The target was a DUF2202 domain-containing protein from Methylococcaceae, possibly a single domain of it. The site lay on its helices, where alanine, leucine and valine residues sat among histidines and charged side chains.

Target sequence: MHQTITHRLTDALQDEYKSRATYRKVNEKFGPVRPFINIVEAEGRHVDALIALFEKYQIPVPEHRWSERITVPDTFEQACLNAVADEKANTAMYDQLIAASPEPDIRRVLENLQSASRDRHLPAFERNASRQGKGGMRKHG

Starting nanobody (VHH): QLQLVESGGGLVQAGGSMRLSCAASRNTYSYITGWHRQAPGKQRELVAKILDEITNYADSVKGRFTISRDNTKNTVYLQMNSLKVEDTAVYYCAAYDLVEERWYWGQGTQVTVSS

Every structure here, and every verdict on whether a mutation helped or hurt binding, was computed rather than measured. Numbering is sequential along each chain, with no antibody scheme.

The first mutant, Leu51→Trp in the binder's CDR2, was predicted to bind far more weakly than the starting design. Leucine had rested against target Ala49 and Val109, and with tryptophan no reliable pose emerged. The indole was probably too large for that space.

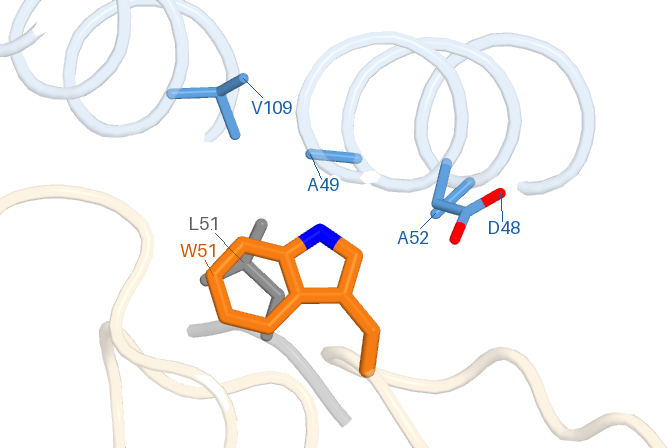
Leu51→Trp with target Asp48, Ala49, Ala52 and Val109, showing the old side chain in gray, the new one in orange and target residues in blue. Each close-up shows one of several predicted models, with close polar atoms joined by dashes; some don't hold up in repeat predictions, and the text doesn't count them.

The binder bearing Ile32→Val in CDR1 badly underperformed the current lead, still the starting design, in the predictions. Isoleucine had only grazed target Arg45 and Ala49, yet the mutant could not be placed confidently. Such light contacts did not explain the size of the loss.

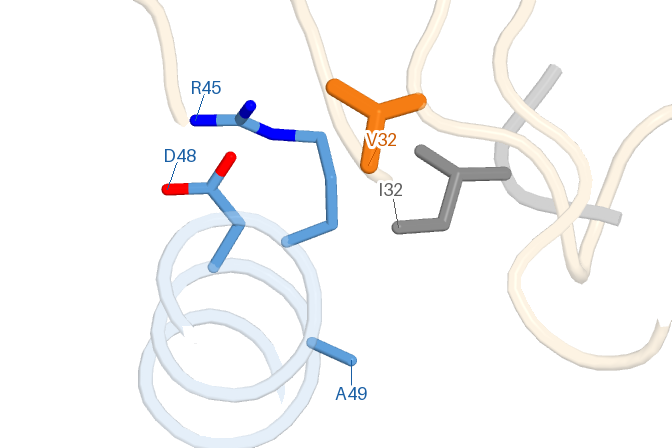
Ile32→Val beside target Arg45, Asp48 and Ala49.

Set against the lead, the CDR3 mutant Tyr96→Arg + Glu100→Ser was a much weaker predicted binder. Tyr96 had lain against target Arg45, while Glu100 brushed target Arg120. No dependable pose remained. Making the loop more positive near two arginines plausibly hurt, though neither mutation was isolated.

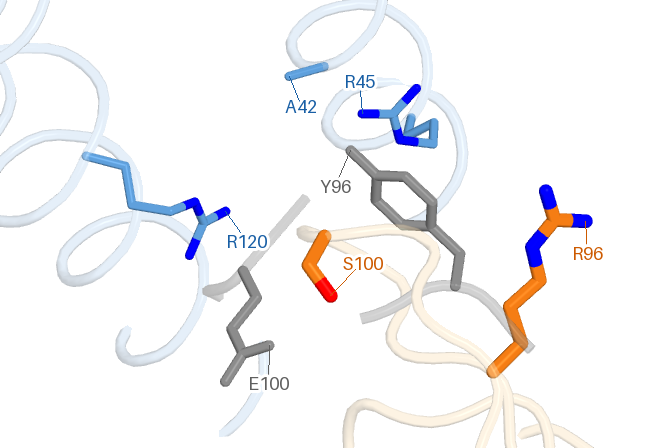
Tyr96→Arg + Glu100→Ser with target Ala42, Arg45 and Arg120.

The computed outcome for Glu53→Gly + Leu98→Arg was a large loss. Glu53 in CDR2 had just reached target Lys56, and Leu98 in CDR3 had nestled against target Arg45 and Ala49. The new pose was uncertain, and either a looser CDR2 or a charge in leucine's place could have been responsible.

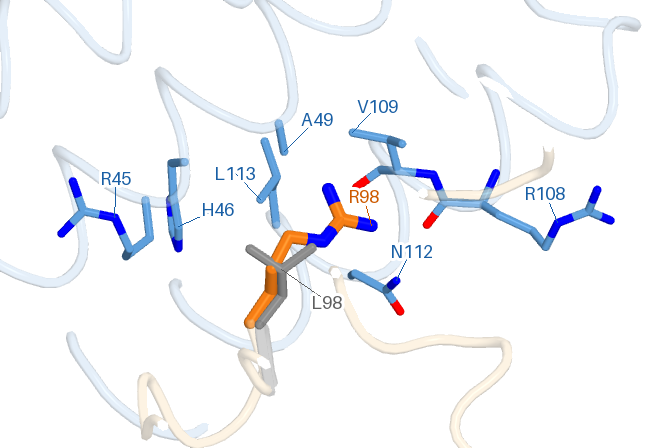
Leu98→Arg overlaid on the lead's pose, with target Arg45, His46, Ala49 and Leu113.

With Trp103→Lys in CDR3, predicted affinity fell. The tryptophan had leaned on target Arg45, and the mutant had no clear binding mode. Aromatic rings pair well with arginine, whereas lysine probably offered less surface and a repelling charge.

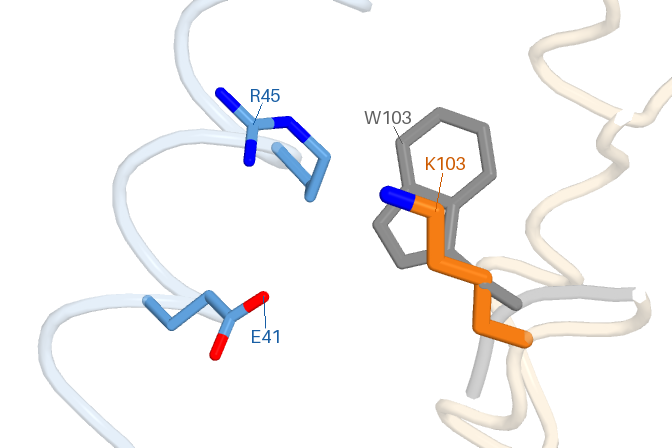
Trp103→Lys near target Glu41 and Arg45.

Glu53→Gly alone fell far short of the lead in the modelling. The faint contact with target Lys56 hardly explained why the pose became unreliable, though glycine may have loosened CDR2. Since this mutation sufficed for a large loss, the earlier pair said little about Leu98→Arg.

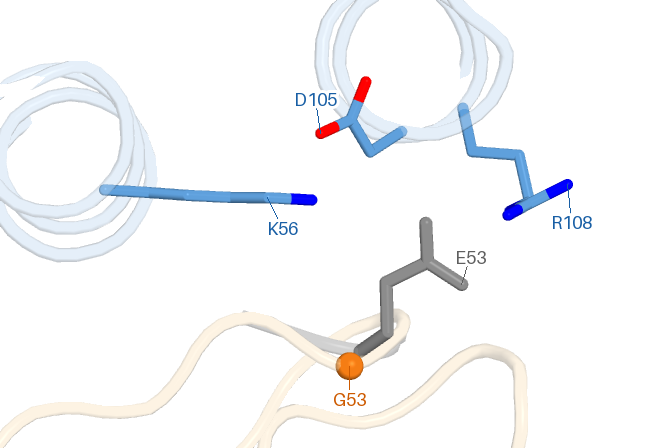
Glu53→Gly overlaid on the lead's pose, with target Lys56, Asp105 and Arg108.

The Ile54→Val + Leu98→Lys mutant was predicted to be a far weaker binder. Ile54 in CDR2 had touched target Ala52, Leu53, Lys56 and Asp105, and Leu98 had sat against target Arg45 and Ala49. No convincing complex formed. Lysine beside that arginine was a plausible cause, but the two effects could not be separated.

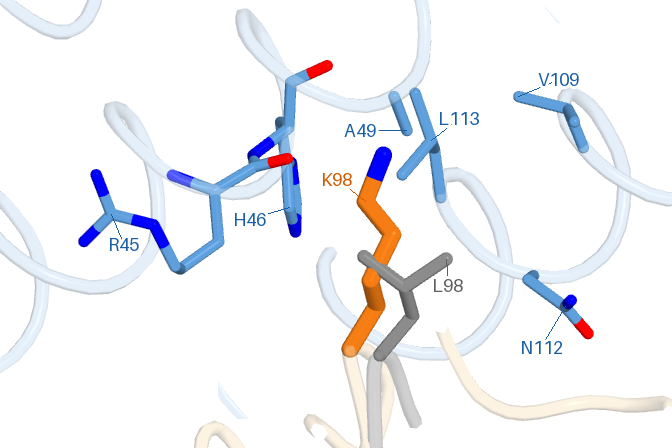
Leu98→Lys overlaid on the lead's pose, with target Arg45, His46, Ala49 and Leu113.

For Glu100→Phe, the prediction was a heavy loss. The glutamate had only skimmed target Arg120, and the mutant's placement was uncertain. Both mutants lacking this acid fared badly, so longer-range charge attraction may have mattered.

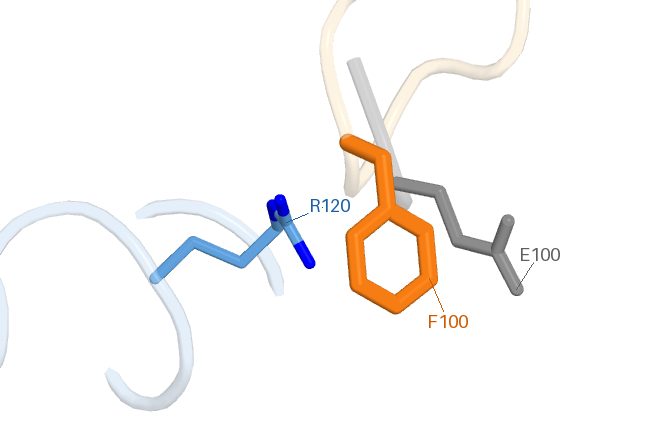
Glu100→Phe overlaid on the lead's pose, next to target Arg120.

When the binder carried Val99→Gly in CDR3, its predicted affinity rose, and it became the current lead. Valine had pressed on target Asn112, whereas glycine lightly brushed Asn112, Ser115, Ala116 and Arg120. Elsewhere, binder Ser30 gained packing against target Arg108, and binder Tyr96 a hydrogen bond to target Arg45. Removing the side chain may have let the loops settle closer.

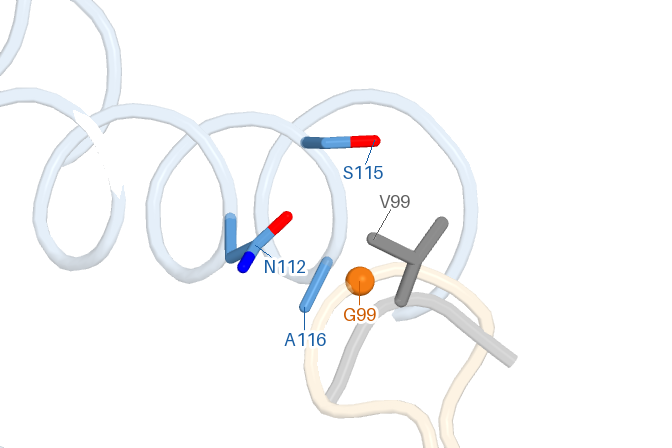
Val99→Gly with target Asn112, Ser115 and Ala116.

The binder bearing Leu51→Val + Ile54→Val outperformed that lead computationally, and both mutations were kept. Position 51 went from touching target Ala49 to touching both Ala49 and Ala52, while position 54 retained target Ala52 and Glu55. Binder Leu98 also reached target His46. Shorter hydrophobic side chains may have suited the low relief of those alanines, although the credit belonged to the pair.

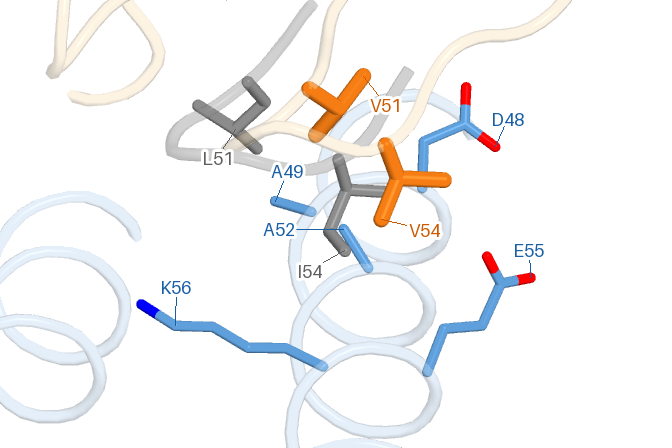
Leu51→Val + Ile54→Val with target Asp48, Ala49, Ala52, Glu55 and Lys56.

Compared with the new lead, Val51→Met + Gly99→His was a weaker predicted binder. Methionine kept target Ala49 but lost Ala52. Histidine made a hydrogen bond to target Ser115, while the one between binder Tyr96 and target Arg45 disappeared. Extra bulk at either position may have disturbed the fit by more than the new bond repaid.

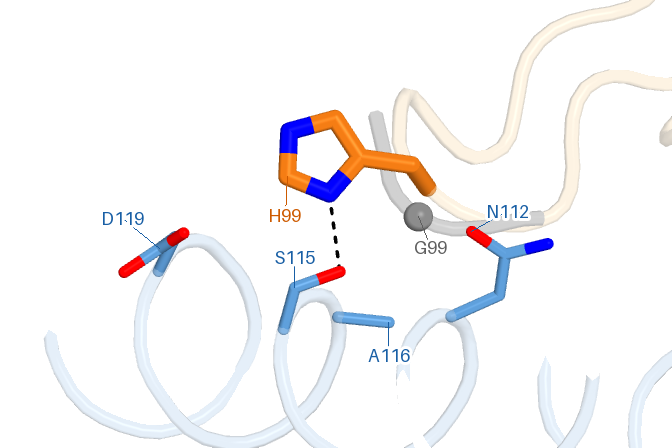
Gly99→His with target Asn112, Ser115, Ala116 and Asp119.

The modelled result for Ser30→Trp in CDR1 was a large loss. Serine had fitted against target Arg108, and tryptophan left no trustworthy pose, probably for lack of room.

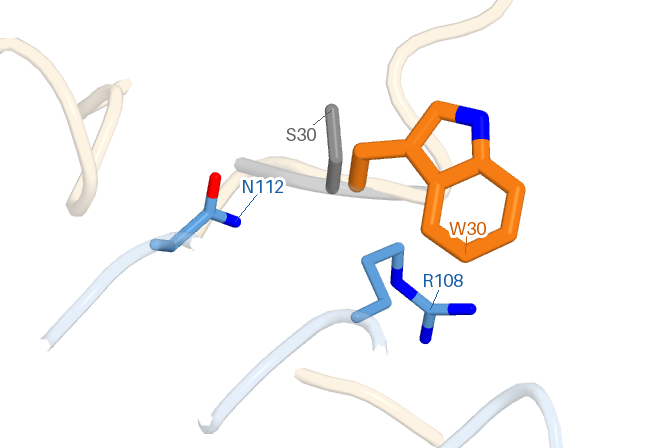
Ser30→Trp overlaid on the lead's pose, with target Arg108 and Asn112.

With Ser30→Asp, expected affinity held about steady, and the lead kept its serine. Aspartate preserved the packing on target Arg108 and added a salt bridge to it. However, binder Val51 lost target Ala49, and binder Tyr96 lost its hydrogen bond to target Arg45, which may have cancelled the benefit.

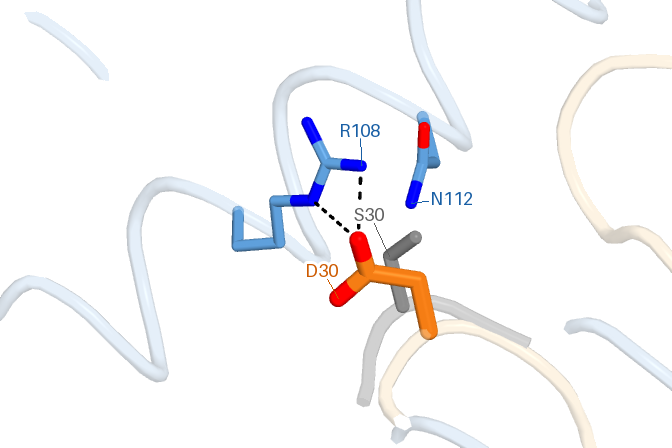
Ser30→Asp beside target Arg108 and Asn112.

The binder with Val54→Ala + Glu101→Trp did far worse than the lead in the predictions. Val54 had covered target Ala52 and Glu55. Glu101 in CDR3 had hydrogen-bonded to target His46 and His121 while lying against Ala42, Ala116 and Arg120. The mutant had no settled pose. Tryptophan could not accept those hydrogen bonds, making it a likely culprit, though alanine may also have cost packing.

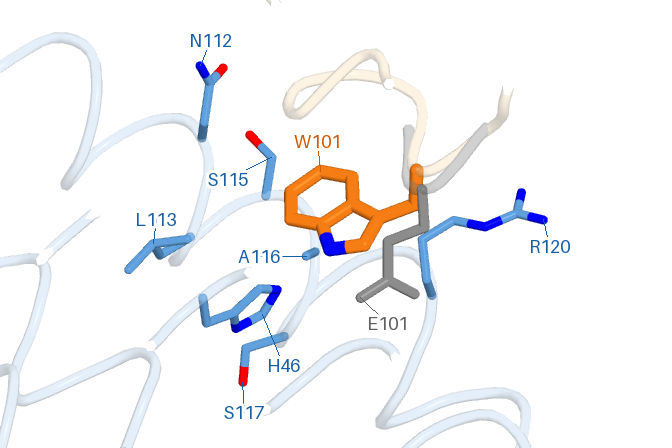
Glu101→Trp overlaid on the lead's pose, with target His46, Leu113, Ala116 and Arg120.

The Leu98→Lys + Trp103→Tyr mutant was computed to be a much weaker binder. Leu98 had contacted target Arg45, His46, Ala49 and Asn112, with Trp103 also on Arg45, and the altered binder could not be positioned reliably. Every mutant with a positive charge at 98 lost heavily, suggesting a need for a nonpolar residue, although each carried a second mutation.

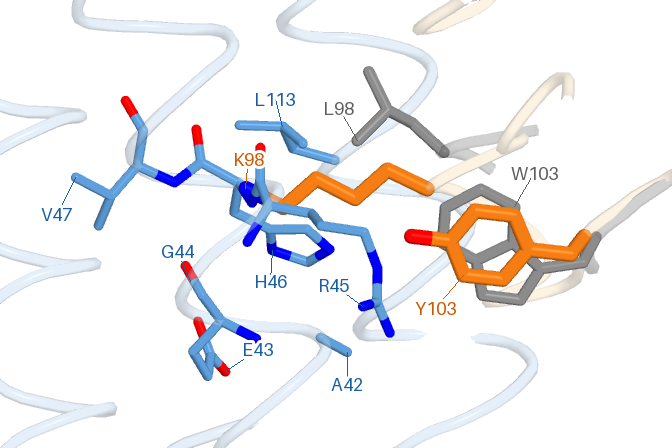
Leu98→Lys + Trp103→Tyr overlaid on the lead's pose, with target Ala42, Arg45, His46 and Leu113.

The predicted outcome for Asp52→Leu in CDR2 was a large gain, making this mutant the current lead. Aspartate had formed salt bridges with target Lys56 and Arg108, but it also sat close to the like charge of target Asp105. Leucine instead tucked against target Ala52, Leu53 and Val109. Covering that hydrophobic patch and removing the repulsion apparently outweighed both salt bridges. Target Lys56 also found other partners, a hydrogen bond from binder Tyr29 and packing from binder Glu53, while binder Leu98 reached target Leu113.

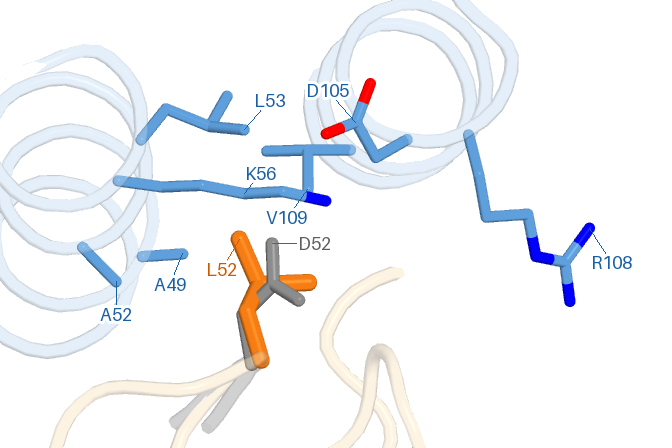
Asp52→Leu with target Ala52, Leu53, Lys56, Asp105, Arg108 and Val109.

When that lead took on Lys49→Phe + Leu52→Gly, both in CDR2, predicted affinity dropped sharply. Lysine's salt bridge to target Asp48 gave way to a glancing contact, and glycine made no consistent contact where leucine had covered the patch. Binder Glu101 lost its hydrogen bond to target His46, although binder Glu100 gained a backbone hydrogen bond with target Arg120. Either mutation could have driven the loss.

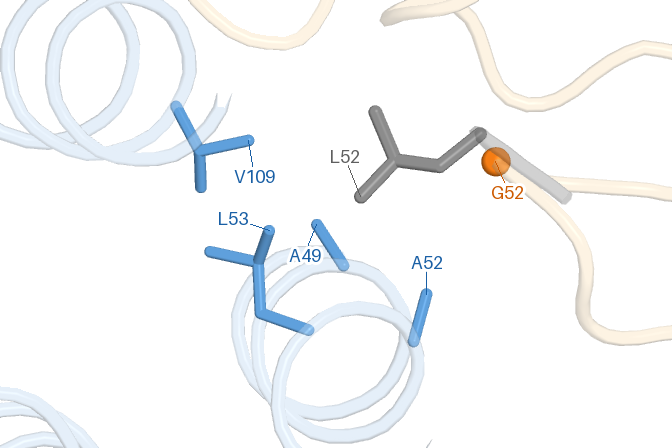
Leu52→Gly with target Ala49, Ala52, Leu53 and Val109.

The binder bearing Gly99→Ser + Glu101→Gln greatly underperformed the lead in the calculations. Serine rested on target Asn112, and glutamine kept the hydrogen bond to target His121 but lost the one to His46. Binder Leu52 slipped off target Ala52, while binder Trp103 gained contact with target Arg45. A carboxylate may have bridged the histidines better than an amide, but restoring a side chain at 99 could also have hurt.

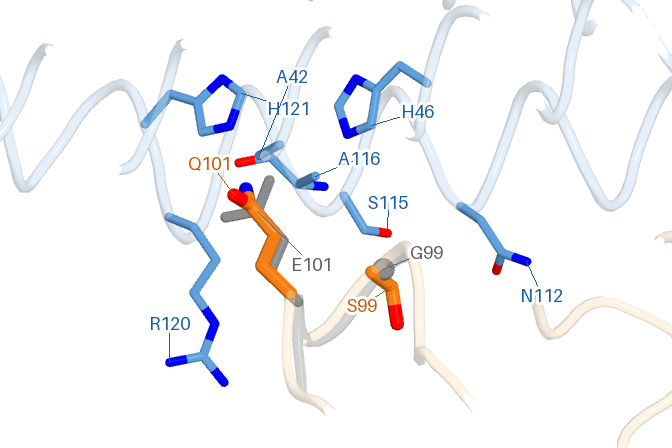
Gly99→Ser + Glu101→Gln with target His46, Asn112, Ala116, Arg120 and His121.

The best design overall carried Leu51→Val + Asp52→Leu + Ile54→Val + Val99→Gly. It was predicted to bind far better than the start, with a confidently modelled interface.

Final sequence: QLQLVESGGGLVQAGGSMRLSCAASRNTYSYITGWHRQAPGKQRELVAKIVLEVTNYADSVKGRFTISRDNTKNTVYLQMNSLKVEDTAVYYCAAYDLGEERWYWGQGTQVTVSS

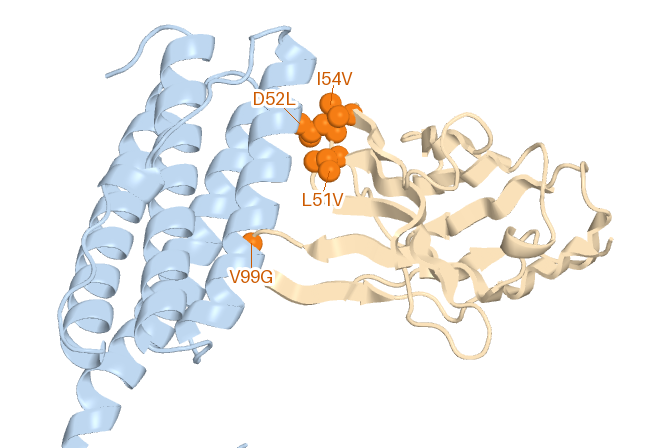
The whole final complex, with the target pale blue, the binder pale orange and side chains that differ from the start as orange spheres.

The predictions favored a hydrophobic CDR2 centre, with Leu52 on the target's Ala52, Leu53 and Val109 and compact valines at binder positions 51 and 54. Polar partners surrounded it: binder Lys49 paired with target Asp48, and binder Tyr29 and Glu53 with target Lys56. In CDR3, the preferred arrangement put Tyr96 on target Arg45, supported by CDR1's Ile32, a nonpolar Leu98 against target His46, Ala49 and Leu113, glycine at 99, and an acidic Glu101 between target His46 and His121.

Single mutants argued against tryptophan at binder positions 30 and 51, and for keeping Ile32, Glu53, Glu100 and Trp103, even where their contacts looked slight. Paired mutants suggested, less firmly, avoiding positive charge at 96 and 98 and leaving Glu101 alone. At position 52, the predictions preferred hydrophobic packing to an acid whose salt bridges came with a like charge close by.